User: The target is a DDE domain-containing transposase of the IS204/IS1001/IS1096/IS1165 family, from Cyanophyceae, and the binder is a nanobody.

Target sequence: MLEQIEEVSIDLWLPYKDLVKELMPSAEVVADRFHVMKQINQELDEQRKAEKRAVEAQRNKKQKAEKEAKLEVLKRSKYSLLKNEKDLTETQKIKLEAIKENFPNLKKMQELKEEFRKIYETSENPTEGMLSISEWLAKSSSVFTKSCQTIRNWFGEIISYFERRTTNGVVEGINNKLKLIKRRGYGFRNFRNFWVRSMLSWHLVC

Starting nanobody: QVQLQESGGGLVQAGGSLRLSCAASGSSIITLAVGWYRQAPGKQREFVAISALDMTYYAGSVKGRFTISRDNAKNTVYLQMNSLEPEDTAVYYCNVAKSGKQYWGQGTQVTVSA

Structure prediction before any mutation:
């Protein structure tokens, strides 16, 4: 479980979760959308690399032109698959459509990734969020094995995002402070001291 | 269209228990997300508990004291409320999500006296 969390996180976040529980035992830990989407995108990128290796391993001389065409489709494909679909350039959109035509698993995974992102954009409360994520897990379990396990393990923290969306912008402030701590490379003791000062200035009870 | 009717509210002393019921009609709730919300006077409606498939989630203020459950044969959702506190006083609403829509009951009053 903790090893999967480290695969989703950039750094060692276990001390942070433990520290929050120590300092604020009544507070709920929230898994923000950035970390959840990062896990999903990492698994999609892993599949992209696996598909490339599978095409490169083909040895049938009669299919050399097909092999080379598929490799060209995957060339520079990372951002066409991983970026939010609404932010793609026209060139990236054309690349994405070629990928979908040639690689059914990548098509399914990219469409499911966009579906999960839309859950964050469209769900208005925990009930709606929980239903949408549950349905997504059922659809995605065969292609997003690691991400589905992580989402199940952190389900409460993920659902907390939707509960808090009805209250205020305190979540964004906490996340910005976490990014600042991480960029400064604070050790665990320095992180604890910085966190205490930050919490005193934010009045998290709101 | 789903119709929901809450019952089981009332007046109870602090430390007591109540069990709320929400009878659903017009659709089976077996595969749906079902939840409980509450609204205290002068406050916005707030989340209490939800259940979908094999997953449940509770608001921090009620965790360990309240339990959501279902009886699929009766098409009914329950909220067992134990160790009630005056702060739990509110109108309690059940909620079902289906096909991108949410359905709400009329609510049942719970009053917890000191």
């Amino acid at each position: 479980m903790l090893e999967q969390i480290e695969e989703v996180s950039i750094d060692l976040w276990l001390p942070y979760k433990d520290l929050v529980k120590e300092l604020m035992p009544s507070a709920e830990v929230v898994a923000d959308r950035f970390h959840v989407m990062k896990q999903i995108n990492q698994e999609l990128d892993e599949q992209r690399k696996a598909e490339k290796r599978a095409v490169e391993a083909q040895r049938n001389k009669k299919q050399k032109a097909e092999k080379e065409a598929k490799l060209e489709v995957l060339k520079r494909s990372k951002y066409s698959l991983l970026k939010n679909e609404k932010d793609l350039t026209e060139t990236q959109k054309i690349k994405l459509e070629a990928i979908k035509e040639n690689f059914p698993n990548l098509k399914k995974m990219q469409e499911l990734k966009e579906e999960f992102r839309k859950i964050y954009e469209t769900s208005e409360n925990p009930t709606e969020g929980m239903l949408s994520i549950s349905e997504w897990l059922a659809k995605s379990s065969s292609v997003f094995t690691k991400s589905c396990q992580t989402i199940r393990n952190w389900f409460g923290e993920i659902i907390s995002y939707f509960e808090r969306r009805t209250t205020n912008g305190v979540v964004e402030g906490i996340n910005n402070k976490l990014k600042l701590i991480k960029r400064r490379g604070y050790g665990f003791r320095n992180f604890r001291n910085f966190w205490v000062r930050s919490m005193l200035s934010w009045h998290l009870v709101c | 269209q789903v119709q929901l009717q809450e019952s089981g509210g009332g007046l109870v002393q602090a430390g007591g228990s109540l069990r709320l019921s929400c009878a659903a009609s017009g659709s089976s709730i077996i595969t749906l997300a079902v939840g409980w919300y509450r609204q205290a006077p002068g406050k916005q409606r707030e989340f209490v508990a939800i259940s979908a498939l094999d997953m449940t989630y509770y608001a921090g203020s009620v965790k360990g004291r309240f339990t959501i459950s279902r009886d699929n044969a009766k098409n009914t959702v329950y909220l067992q409320m134990n160790s009630l506190e005056p702060e739990d006083t509110a109108v309690y609403y059940c909620n079902v999500a289906k096909s991108g829509k949410q359905y709400w009951g009329q609510g049942t009053q719970v009053t917890v006296s000191a």

How does the starting design sit?

Expert: All structures and binding outcomes here are computational predictions, not measurements. Numbering runs sequentially along each chain, without an antibody scheme.

The nanobody's Ala33 in CDR1 and Ile50, Ala52 and Leu53 in CDR2 cover a target helix running from Pro126 to Ser134. Met55 and Tyr57 reach another helical stretch, from target Phe155 to Glu163, as does framework Phe47. Framework Tyr37 and CDR3's Asn95 and Gln102 supply hydrogen bonds around target Asn125 and Thr127.

Each step is compared with the reference, the best design so far.

User: What does A59P do?

Expert: It outperforms the start in silico and becomes the reference. In CDR2, Ala59 grazes target Glu163, whereas proline grazes Glu28. The binder's Phe47 gains a backbone hydrogen bond to Glu163 while Tyr57 loses its bond there, and Asn95 gains one to target Asn125. Proline may help by stiffening the backbone and adjusting the fit.

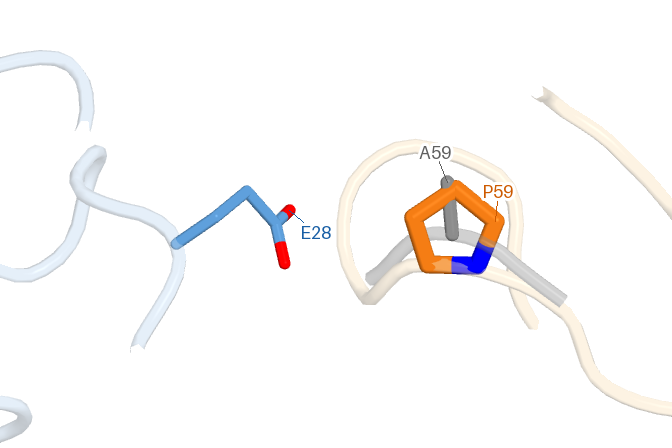
A59P near target Glu28, with the old binder overlaid on the new pose, the old side chain gray, the new one orange and target residues blue. Throughout, dashed lines are the polar contacts of just the one model drawn; the text goes by what most predictions agree on, which may be fewer bonds.

User: And I50M with Y57H?

Expert: The pair underperforms by a wide margin in silico, with no reliable pose. In the reference, Ile50 rests on target Pro126, Thr127 and Met130, and Tyr57 on Met130, Gly156 and Ile159. Flexible methionine or the more polar histidine could disturb this packing, but their effects cannot be separated.

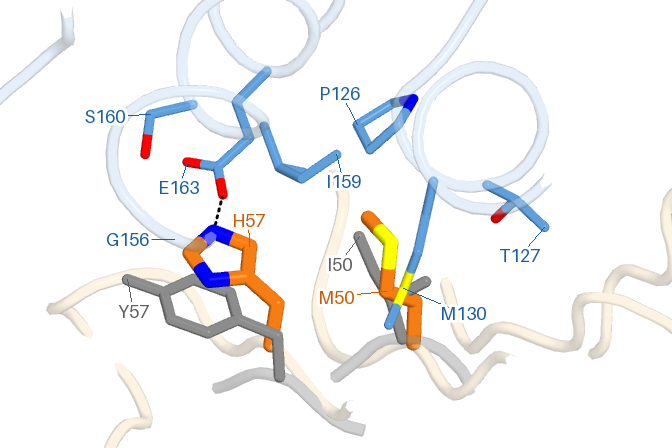
I50M and Y57H with target Pro126, Thr127, Met130, Gly156 and Ile159.

User: What about Y57F alone?

Expert: It performs about level in silico, so Tyr57 stays. Phenylalanine keeps target Met130 and Gly156 and trades Ile159 for Phe155, suggesting that the hydroxyl is dispensable.

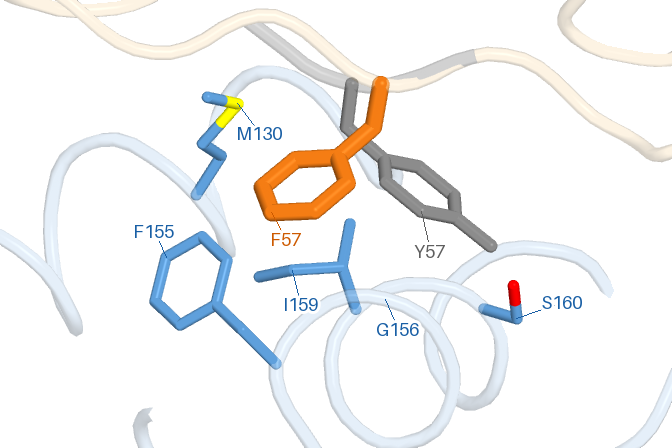
Y57F with target Met130, Phe155, Gly156 and Ile159.

User: How does A33S fare?

Expert: It underperforms severely in silico, and its placement is uncertain. Ala33 lies against target Thr127 and Leu131, where a hydroxyl may be crowded or buried without a partner.

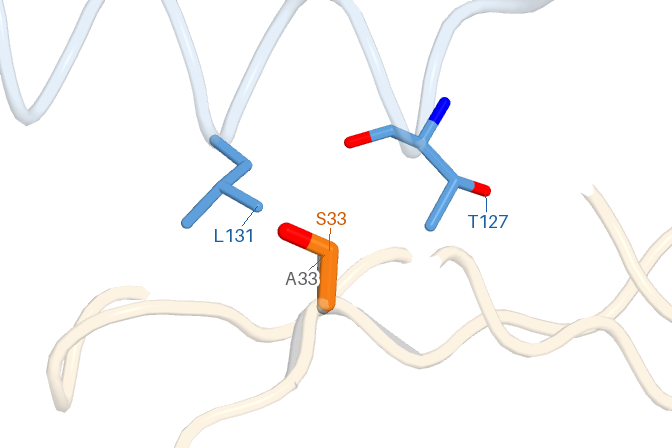
A33S overlaid on the reference pose, beside target Thr127 and Leu131.

User: What happens with A52L and Q102N?

Expert: Together they outperform the reference in silico, and both are carried forward. Ala52 contacts target Met130, and the larger leucine also reaches Leu131, extending the nonpolar contact. Asn102 keeps glutamine's hydrogen bonds to target Asn125 and Glu128 and adds Glu124. Meanwhile the binder's Met55 shifts from Phe155 to Met130, and Asn95 loses its bond to Asn125. Either substitution could account for the gain.

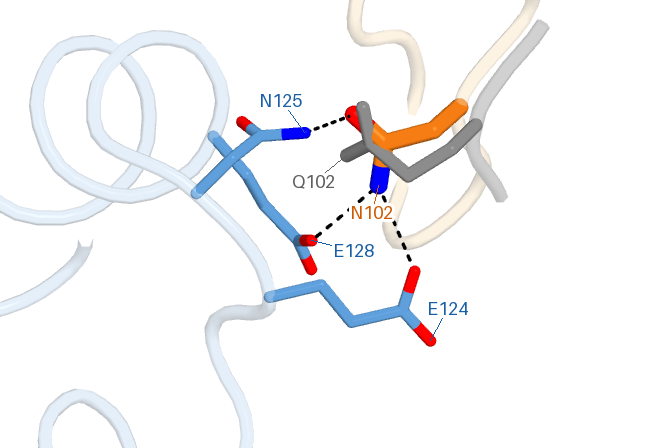
Q102N with target Glu124, Asn125 and Glu128.

User: And T31D with N102G?

Expert: This pair roughly matches the reference in silico and is not kept. CDR1 position 31 only brushes target Leu131 with either side chain. Gly102 replaces asparagine's hydrogen bonds with a backbone bond to target Glu128, and the binder's Ala97 gains contact with Leu131. Asparagine's side chain thus seems nonessential, though compensation is possible.

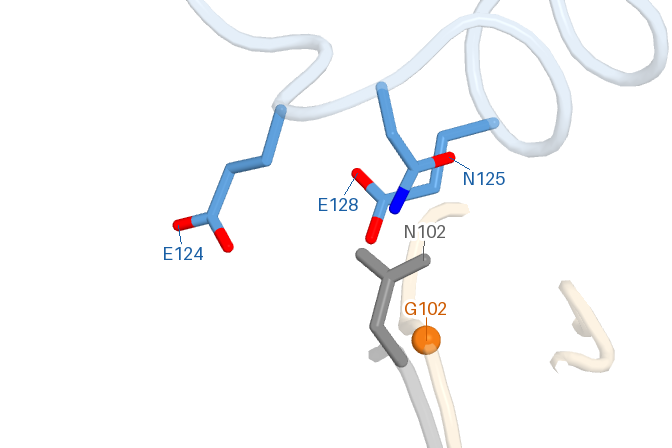
N102G with target Glu124, Asn125 and Glu128.

User: What does G35S do?

Expert: In silico it underperforms heavily, yielding no trustworthy pose. Gly35, at the end of CDR1, just reaches target Thr127, and there may be no room for a side chain.

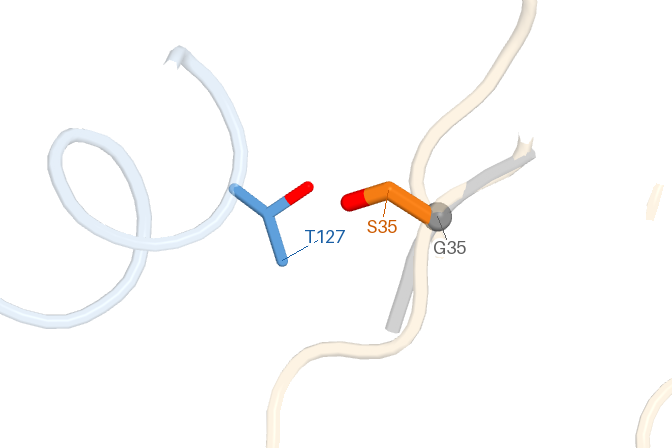
G35S overlaid on the reference pose, beside target Thr127.

User: How about N102F?

Expert: It greatly underperforms in silico, and the binding mode is unresolved. Phenylalanine cannot reproduce asparagine's side-chain bonds to target Glu124, Asn125 and Glu128. Since glycine is tolerated in the previous step, the likelier problem is a bulky nonpolar ring in this polar spot.

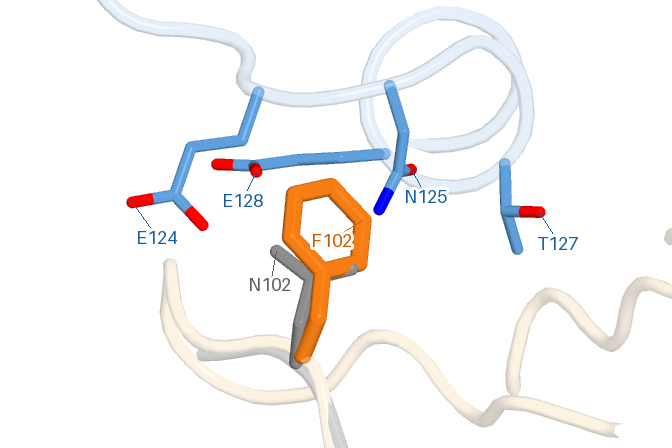
N102F overlaid on the reference pose, with target Glu124, Asn125, Thr127 and Glu128.

User: And Y57D?

Expert: This variant badly underperforms in silico and cannot be placed reliably. Tyr57 covers target Gly156 and Ile159. Aspartate offers little nonpolar surface and would bring negative charge near target Glu157, both plausible penalties.

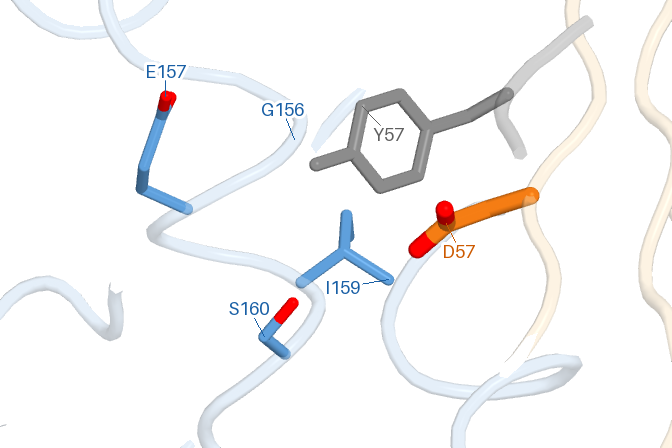
Y57D with target Gly156, Glu157, Ile159 and Ser160.

User: What if A33M accompanies Y57D?

Expert: The combination underperforms drastically in silico, without a dependable pose. Methionine may overfill alanine's space against target Thr127 and Leu131, but Y57D alone is already very damaging, so all that follows is that A33M does not rescue it.

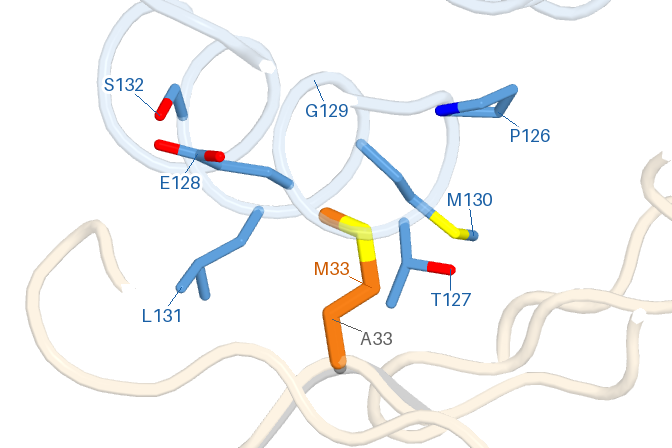
A33M overlaid on the reference pose, with target Pro126 through Ser132.

User: What comes of N95S?

Expert: It underperforms in silico. Asn95 both lies against target Thr127 and hydrogen-bonds to it, whereas the shorter serine hardly reaches it, which probably explains the decline. Framework Gln44 also loses its packing against target Arg164.

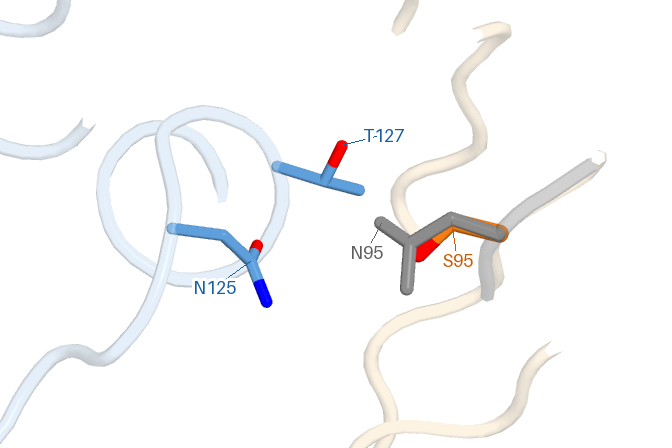
N95S with target Asn125 and Thr127.

User: How does Y57L compare?

Expert: Leucine outperforms tyrosine in silico, and this design becomes the reference. Both contact target Gly156 and Ile159, while the binder's Met55 moves from Met130 back to Phe155. A compact nonpolar side chain may fit the helix better than a ring, though the contacts alone do not settle why.

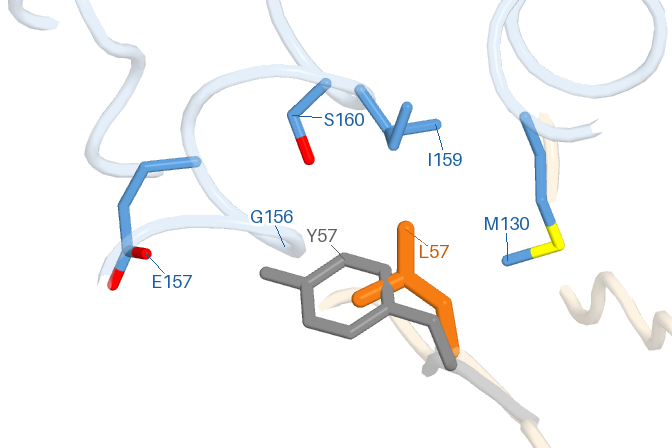
Y57L with target Met130, Gly156, Glu157, Ile159 and Ser160.

User: And A97M?

Expert: It underperforms sharply in silico, leaving the pose in doubt. Ala97 in CDR3 sits against target Thr127 and Glu128, where methionine is probably too long.

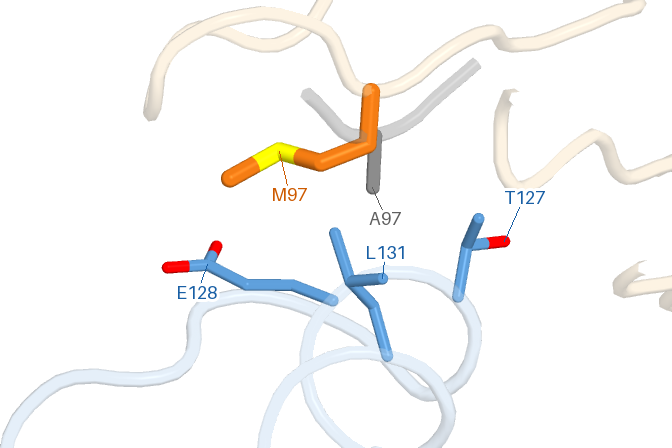
A97M with target Thr127, Glu128 and Leu131.

User: What does M55E do?

Expert: The variant strongly underperforms in silico. Met55 rests on target Phe155, whereas glutamate only skims Met130, so a nonpolar contact is lost, probably at real cost. In the framework, Tyr37 gains packing against target Thr127, but Arg45 loses its backbone bond to Arg164, and Glu46 comes close to the like-charged Glu163.

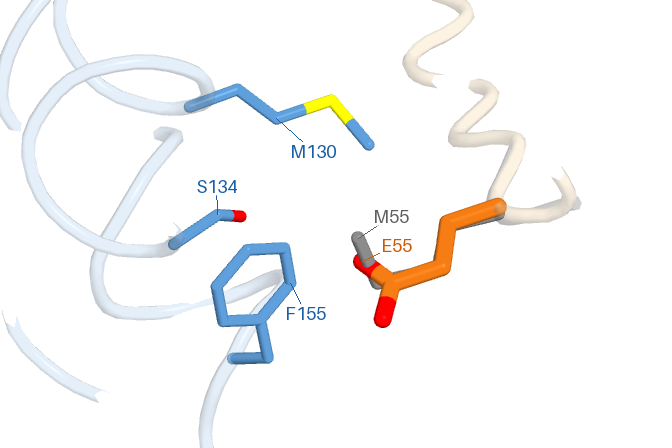
M55E with target Met130, Ser134 and Phe155.

User: What about L57F with A97D?

Expert: In silico the pair underperforms by a long way, with no credible pose. Phenylalanine replaces the leucine lying against target Gly156 and Ile159, and aspartate puts a negative charge where alanine meets Thr127 and Glu128. Phenylalanine is tolerated in an earlier step, making A97D the stronger suspect, though it is not tested alone.

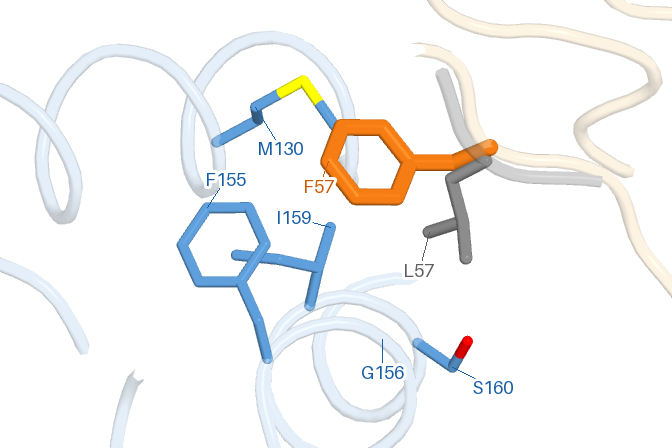
L57F overlaid on the reference pose, with target Met130, Phe155, Gly156 and Ile159.

User: And N95V?

Expert: It underperforms steeply in silico, and its position on the target is unclear. Valine's side chain cannot make asparagine's hydrogen bond to target Thr127, and its branching may fit poorly, which could explain why it fares worse than serine.

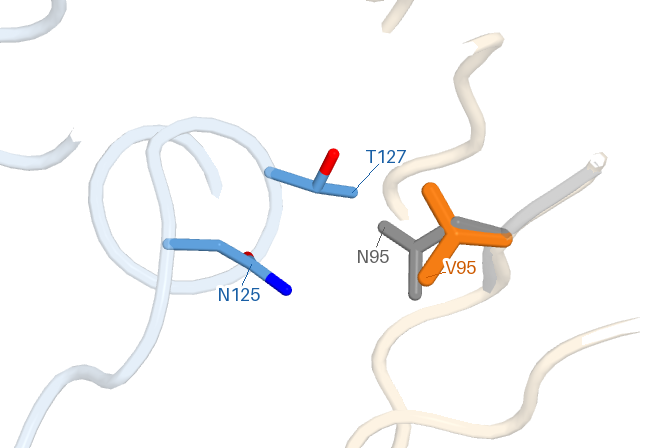
N95V overlaid on the reference pose, with target Asn125 and Thr127.

User: Which design is best overall?

Expert: The one carrying A59P, A52L, Q102N and Y57L. It far outperforms the start in silico, and its interface is predicted with confidence.

Final nanobody: QVQLQESGGGLVQAGGSLRLSCAASGSSIITLAVGWYRQAPGKQREFVAISLLDMTLYPGSVKGRFTISRDNAKNTVYLQMNSLEPEDTAVYYCNVAKSGKNYWGQGTQVTVSA

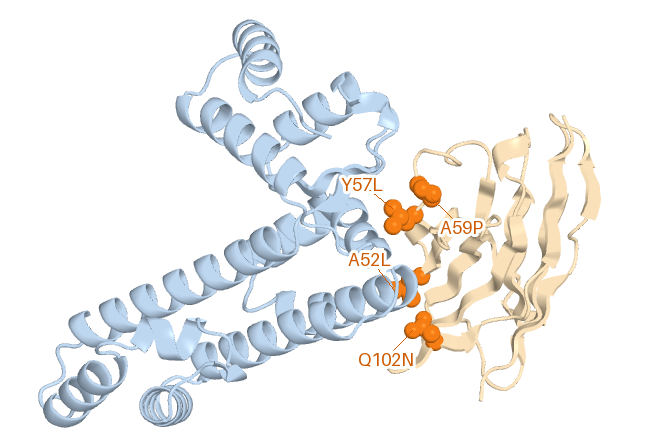
The whole final complex, with the target pale blue, the binder pale orange and the side chains from A59P, A52L, Q102N and Y57L as orange spheres.

User: What does this target want from a binder?

Expert: The predictions favor a close fit around target Thr127, with small binder residues at Ala33, Gly35 and Ala97, and hydrogen bonds from Tyr37 and Asn95. Beside this, they favor nonpolar cover: Ile50 and Leu52 over target Met130 and its neighbors, Met55 on Phe155, and Leu57 on Gly156 and Ile159.

Asn102 suits the polar edge at target Asn125 and Glu128, although its benefit is not separated from that of Leu52. Pro59 is favored in CDR2, and framework Gln44, Arg45 and Phe47 hold target Glu163 and Arg164 in the model.

The predictions argue against enlarging binder positions 33, 35 or 97, replacing Asn95 with serine or valine, putting a bulky ring at 102, or placing acidic side chains at 55 or 57.